# Changing a nanobody against a Dyella DUF4189 protein

The target is a DUF4189 domain-containing protein from an unclassified Dyella, and the sequence used may be just one domain of it. The site consists mainly of strands, with adjoining loops and helices.

Target sequence: MRYLSRWGSIATSNTTQKMGVSFGELSQSIAQRNAMERCASPDCRIDFTYRDQCVAVAWGATYSSMSSAMTVDEASAISMKRCRKKTSDCQIVYTECSPAEQVP

Starting nanobody, 119 residues: QVQLVESGGGLVQAGGSLRLSCAASGITVPINFMGWYRQAPGKERELVAGINWRSGSTYYADSVKGRFTISRDNAKNTVYLQMNSLKPEDTAVYYCAALVGDYSLQLYWGQGTQVTVSS

Computed backbone of the complex, before any changes:
Amino acid sequence: MRYLSRWGSIATSNTTQKMGVSFGELSQSIAQRNAMERCASPDCRIDFTYRDQCVAVAWGATYSSMSSAMTVDEASAISMKRCRKKTSDCQIVYTECSPAEQVP
Amino acid sequence: QVQLVESGGGLVQAGGSLRLSCAASGITVPINFMGWYRQAPGKERELVAGINWRSGSTYYADSVKGRFTISRDNAKNTVYLQMNSLKPEDTAVYYCAALVGDYSLQLYWGQGTQVTVSS
Repeated sequence: MRYLSRWGSIATSNTTQKMGVSFGELSQSIAQRNAMERCASPDCRIDFTYRDQCVAVAWGATYSSMSSAMTVDEASAISMKRCRKKTSDCQIVYTECSPAEQVP
Repeated sequence: QVQLVESGGGLVQAGGSLRLSCAASGITVPINFMGWYRQAPGKERELVAGINWRSGSTYYADSVKGRFTISRDNAKNTVYLQMNSLKPEDTAVYYCAALVGDYSLQLYWGQGTQVTVSS
């Protein structure tokens, strides 16, 4: 019994306020390419890439935080803690998981 | 196309109440977050209250805790802000915001509704 890694990534655009996301991808490069394509703007950039975990994005007025952990709750707590160090109006706006895939 | 339509703003005396509504239309992909921001003249836009759409968790600015309540109707893609014990410093344009999408997420804003609290 073994597991294959599954990757996720987040790309954002400041000019269009779009966010492209990927999860469950076979490699880092695929995850990043798909996130960039889905962001679909010239100023898109990769902000976060993770593997075999869950991600949480916290937004505040002047700062955003992205963190990963084994669970959504854990990732959310980390992202909120980081965001609250910089601003007081933080909240979780996106979560997702990219668990490793069990194969026979 | 996603559109956010706010309603419920107006003029009210201090100590009064207002209820804001924001209905999202054109939703063919999941909502991730909806919330209320406000902007007073000469100030930066600030988050007032928000709901994470997947968890149902709510968040409030310290300045409104205990006075404002955010709620939602999932079936109608609508968020509400009950504003009680209003103060002159709550005077602002209130904006609904929503983060919508599954793989290509977009932040949408309503046009805003004026809330004016007179003393």

Both chains are numbered sequentially, without an antibody numbering scheme. Every structure and effect on binding here is an informed guess from computation, and none has been measured.

At the start, the binder's CDR3 makes backbone hydrogen bonds with target Q17, M19 and V21, while CDR1 and CDR2 meet the target strand from Q91 to E96. Each candidate is built from the best design so far, called the reference, and compared with it.

## F33S/I51H

The F33S/I51H candidate is predicted to bind far worse. In CDR1, binder F33 lay against target Q91 and V93, while I51 in CDR2 only grazed Q91. The candidate has no reliable pose, so its contacts cannot be read. Losing the ring's nonpolar surface is a plausible cause, though the histidine may contribute.

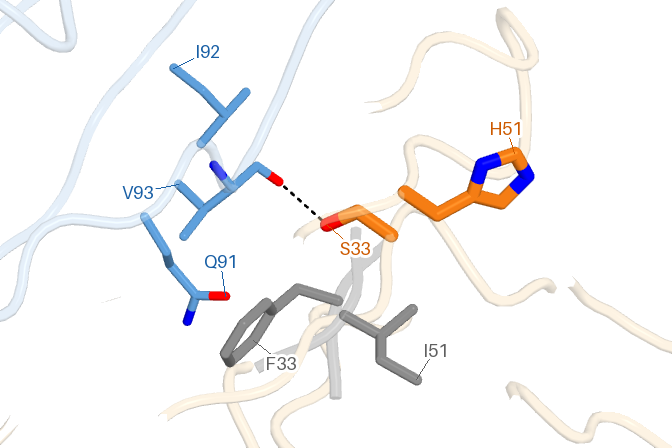
F33S/I51H by target Q91, I92 and V93, with old side chains gray, new ones orange and target residues blue. In every panel, a dashed line is a polar contact in that particular model; the description keeps to bonds found in a majority of the models.

## F33Q/S104T

Upon F33Q/S104T, the complex is expected to form far less readily. Again the binder cannot be placed with confidence. Glutamine puts a flexible polar group where the ring met target V93. Threonine adds a methyl to CDR3's S104, which hydrogen-bonded to the backbone of target R38. Suspicion falls on position 33, shared with the previous candidate.

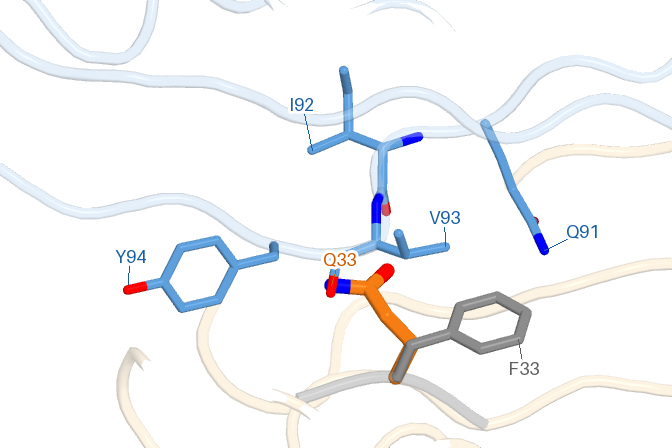
F33Q, laid onto the earlier design's pose, by target Q91 to Y94.

## N32H/S104K

When N32H/S104K goes into the binder, predicted affinity rises sharply. In CDR1, N32 merely brushed target V93 and Y94, whereas histidine rests against Y94. Binder K104 gives up the hydrogen bond to target R38 but still lies along that residue. The new ring contact may explain the gain, although neither change is isolated. This candidate becomes the reference.

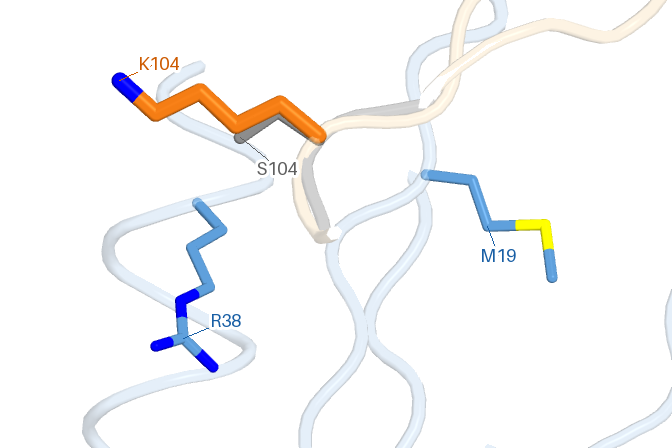
S104K by target M19 and R38.

## R54K/Y103S/L105F

The binder bearing R54K/Y103S/L105F falls far below the reference in the prediction. No dependable pose emerges. Binder R54, in CDR2, formed a salt bridge with target E96. In CDR3, Y103 leaned on target F23 and R38, and L105 on M19, V21 and Y94. Shrinking one side chain and enlarging the other could disturb the backbone hydrogen bonds both residues made.

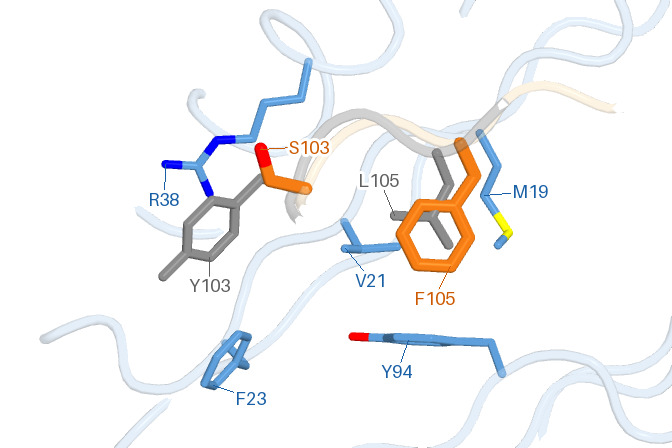
L105F and Y103S by target M19, V21, F23, R38 and Y94.

## R54K/K104T

The R54K/K104T candidate is predicted to bind better. Binder K54 keeps arginine's salt bridge to target E96 and hydrogen bond to the T95 backbone. Binder T104 restores the bond to the target's R38 backbone and touches K18. It also removes a positive charge near those two basic residues, which may help. Both changes enter the reference, which suggests that their partners caused the earlier losses.

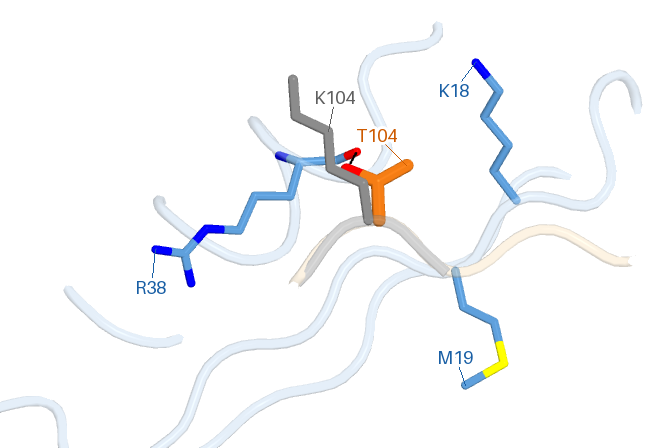
K104T by target K18, M19 and R38.

## F33L/Y103G

With F33L/Y103G, the modelled complex forms far less readily. Two rings go at once, one from target Q91 and V93, the other from F23 and R38, and the pose becomes uncertain. Glycine offers no side chain and probably loosens CDR3, but the two effects cannot be separated.

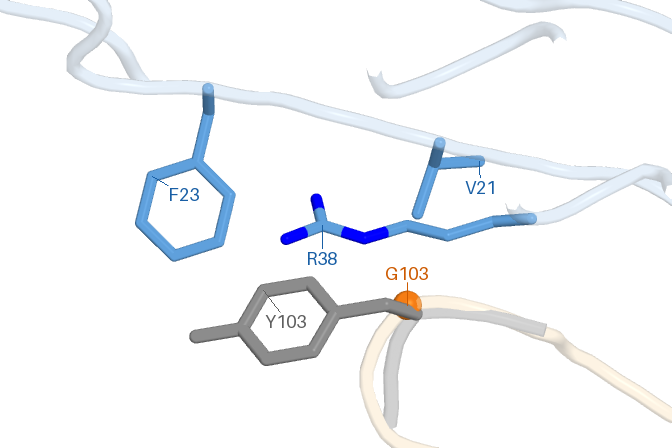
Y103G by target V21, F23 and R38.

## H32F/Q106T/L107Y

Introducing H32F/Q106T/L107Y lowers predicted affinity steeply. Binder F32 still meets target Y94, but the end of CDR3 loses contact: T106 hardly reaches target K18, where glutamine had rested, and Y107 leaves leucine's place against target W59. Binder Y59 also loses target M80. The CDR3 changes look the likelier cause.

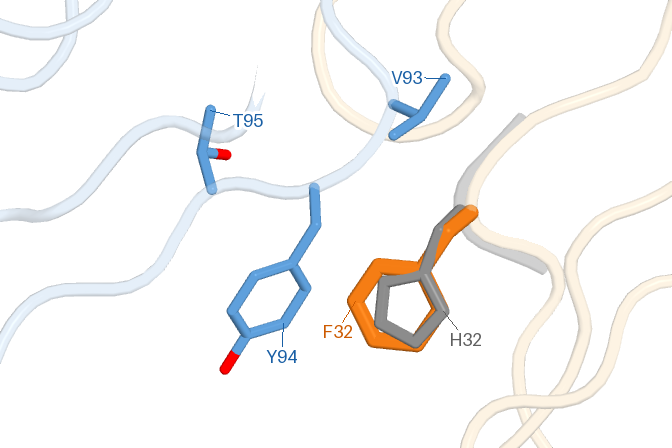
H32F by target V93, Y94 and T95.

## Y103W/T104E

The Y103W/T104E binder is computed to trail the reference by a wide margin. Its W103 keeps tyrosine's contacts and adds packing against target V21. Its E104 gains a salt bridge to target K18 but loses the bond to the R38 backbone. These contacts do not readily explain so large a drop, and an added salt bridge is no guarantee of improvement.

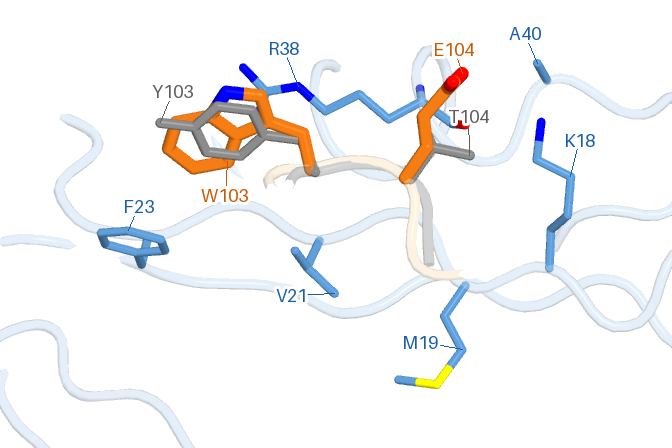
Y103W/T104E by target K18, M19, V21, F23, R38 and A40.

## N52D/Y59F

The N52D/Y59F candidate is predicted to bind about the same. In CDR2, D52 still touches target I92 but loses asparagine's hydrogen bond to its backbone. Binder F59 covers target M80, Q91 and I92 as tyrosine did, so the ring seems sufficient in this setting. The reference stays unchanged.

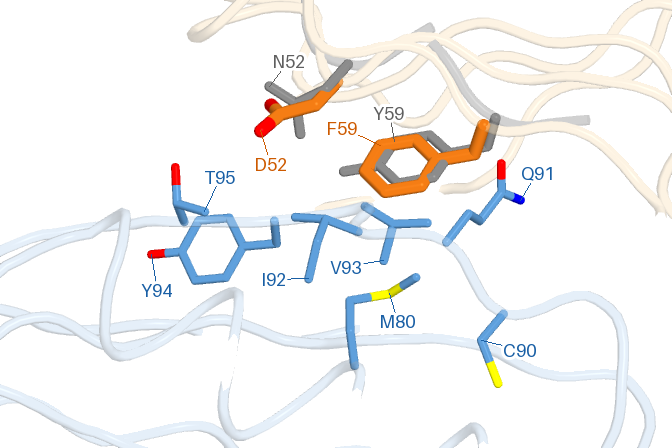
N52D/Y59F by target M80 and C90 to T95.

## F33Y/D102R/Q106L

Upon F33Y/D102R/Q106L, the complex is expected to form more readily. Binder Y33 keeps the ring against target Q91 and V93 and adds a hydrogen bond to Q91. In CDR3, L106 lies along target Q17 as well as K18, while R102, like the aspartate, only skims V21.

Elsewhere, binder Y59 gains a bond to the target's I92 backbone, and framework E46 is no longer near the like charge of target D89. No single change can claim the gain, and all three enter the reference.

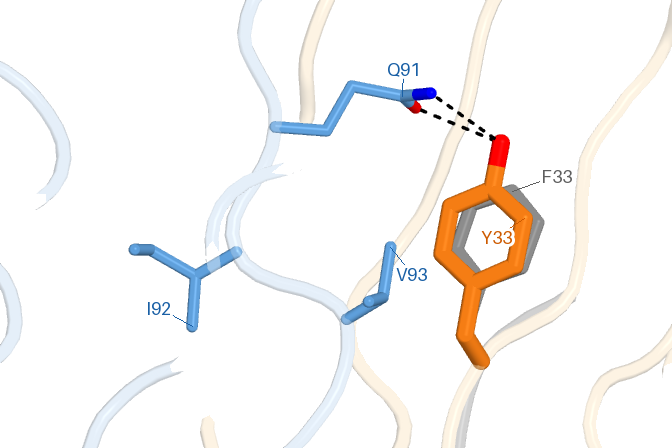
F33Y by target Q91, I92 and V93.

## Y33L/Y59W

Putting Y33L/Y59W into the binder lowers predicted affinity. Binder L33 still touches target Q91 and V93 but cannot hydrogen-bond through its side chain, and framework Y37 loses its own bond to Q91. The new tryptophan leaves target M80 and I92 for D89 and the C90 backbone. Weakened hydrogen bonding around Q91 and I92 is a reasonable explanation.

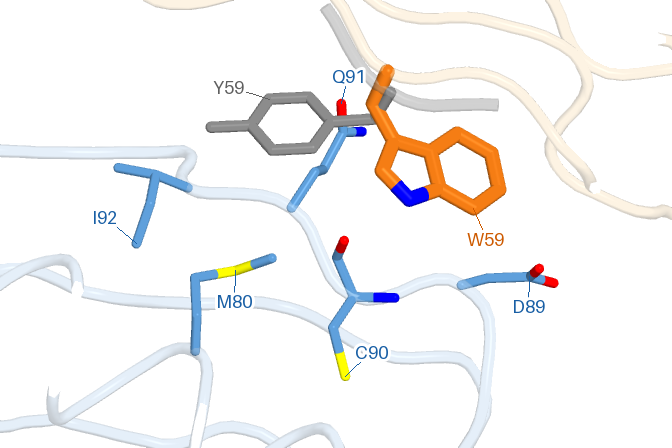
Y59W by target M80 and D89 to I92.

## H32I/Y103V

The binder bearing H32I/Y103V is predicted to do far worse than the reference. Branched aliphatic side chains replace the rings that met target Y94, F23 and R38, and no trustworthy pose remains. Serine and glycine at binder position 103 also accompanied lost poses, suggesting that it needs a large ring, though each came with other changes.

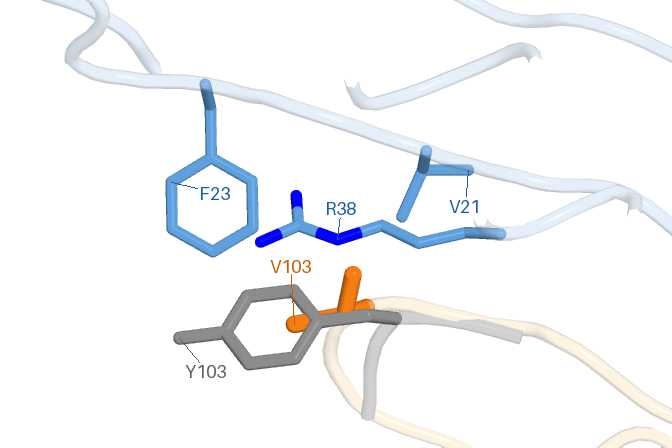
Y103V, laid onto the earlier design's pose, by target V21, F23 and R38.

## Y33P/T104G

The Y33P/T104G candidate is expected to bind worse. Binder P33 retains target V93 but loses Q91, and G104 gives up both target K18 and the bond to R38. Binder Y59 loses its bond to target I92, and binder E46 again approaches target D89. The pose survives without an aromatic residue at 33, but both parts of the interface thin out.

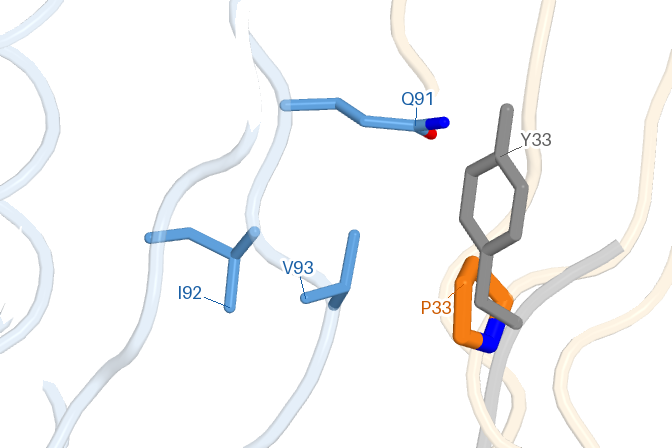
Y33P by target Q91, I92 and V93.

## G50S/L105E/L107R

With G50S/L105E/L107R, the modelled complex forms far less readily. The pose is too uncertain to read. Charges replace leucines that sat against target M19, V21, Y94 and W59, and burying charge on such nonpolar surfaces is usually costly. Serine also adds bulk in CDR2, where G50 lay just within reach of target Q91.

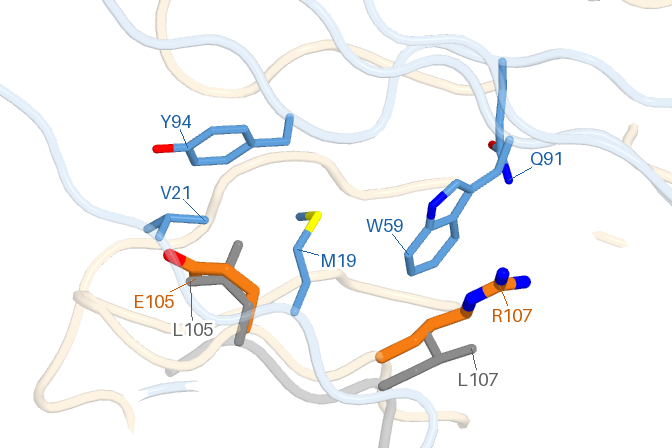
L105E/L107R by target M19, V21, W59, Q91 and Y94.

## Y59M/L99K

When the binder takes Y59M/L99K, predicted affinity falls. Its M59 keeps target M80 and Q91 and reaches R84, but loses I92 and the hydrogen bond there. In CDR3, K99 keeps target V93 but loses target W59, perhaps because a charge suits that surface poorly. Binder Y33 and Y37 both lose their bonds to target Q91.

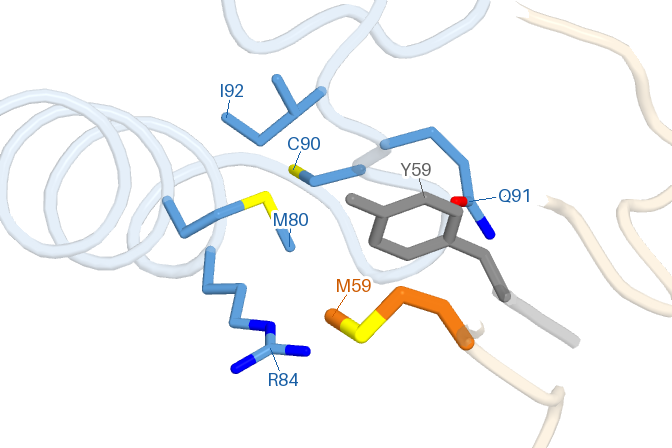
Y59M by target M80, R84, C90, Q91 and I92.

## Y33F/Y59I/L99H

The Y33F/Y59I/L99H binder underperforms the reference in the prediction. Its F33 loses target V93 and the bond to Q91, and its I59 makes only glancing contacts. Binder H99 preserves leucine's contacts and adds a bond to the target's V93 backbone, while framework L47 gains one to target D89. These gains apparently fail to offset losing the two tyrosines.

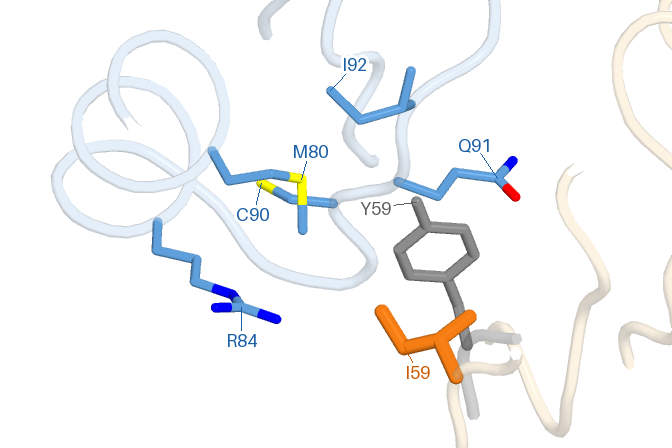
Y59I by target M80, R84, C90, Q91 and I92.

## H32F/Y103W/L107Y

The H32F/Y103W/L107Y candidate is predicted to bind worse. Each new ring keeps its predecessor's partners: target Y94 for F32, V21, F23 and R38 for W103, and target W59 for Y107. However, binder L99 loses target W59. The added bulk may displace it, but the contacts explain little more.

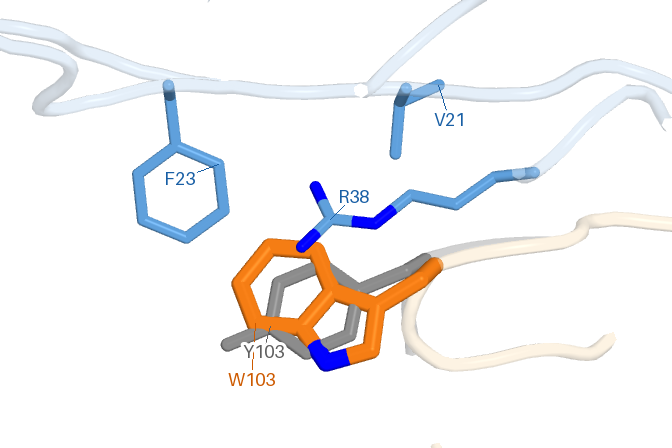
Y103W by target V21, F23 and R38.

## Y33L/G50Y

Upon Y33L/G50Y, the complex is expected to form far less readily. Binder Y50 presses against target Q91 and I92, while L33 loses Q91 and sits by I92 and V93. Some new contacts appear, including a bond from binder N52 to target T95. However, binder N52 and K54 lose their bonds to the target backbone, and L47 loses target D89. A large ring in glycine's place probably pushes CDR2 out of position.

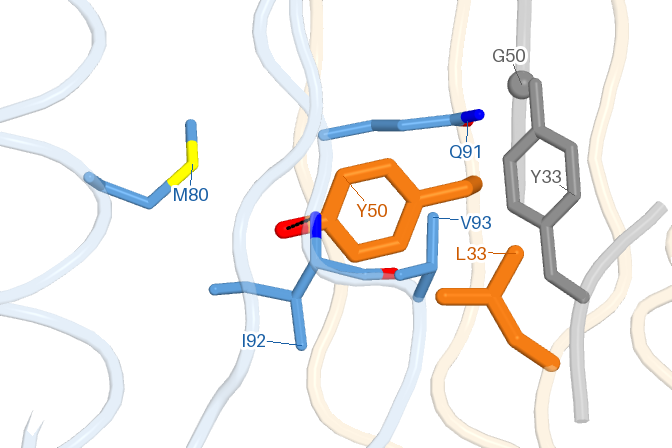
Y33L/G50Y by target M80, Q91, I92 and V93.

## The final design and what the target wants

The best design is the reference reached with F33Y/D102R/Q106L, which differs from the start by N32H/F33Y/R54K/D102R/S104T/Q106L. It is predicted to bind far better than the starting nanobody, and its interface is modelled with confidence.

Final sequence: QVQLVESGGGLVQAGGSLRLSCAASGITVPIHYMGWYRQAPGKERELVAGINWKSGSTYYADSVKGRFTISRDNAKNTVYLQMNSLKPEDTAVYYCAALVGRYTLLLYWGQGTQVTVSS

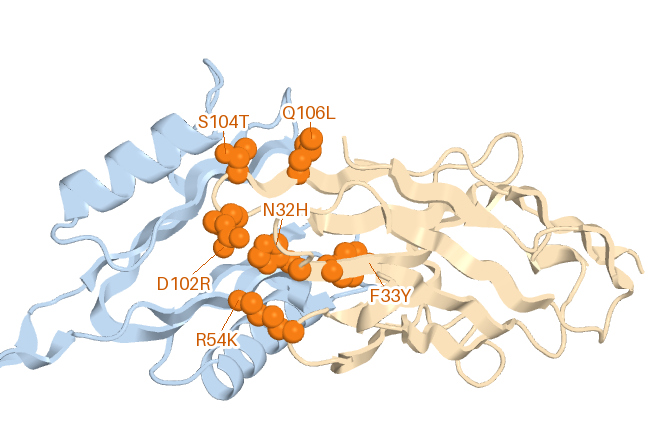
The final complex, with the target pale blue, the binder pale orange and side chains that differ from the start as orange spheres.

Along target Q91 to E96, the predictions favor binder rings that can also hydrogen-bond: Y33 and Y37 at Q91, and Y59 at I92 and nearby M80. They also favor H32 against target Y94, and retain a positive residue at binder 54 opposite target E96.

In CDR3, they favor backbone pairing with target M19 and V21, tyrosine at 103 against F23 and R38, and a small hydroxyl residue at 104. Leucines at binder 99, 105 and 107 cover the target's nonpolar surface, and L106 lies along Q17 and K18.

The predictions discourage small residues at binder 33 or 103, charges at 99, 105 or 107, bulk at 50, and larger rings at 103 or 107. Because every candidate combined changes, these preferences remain inferences.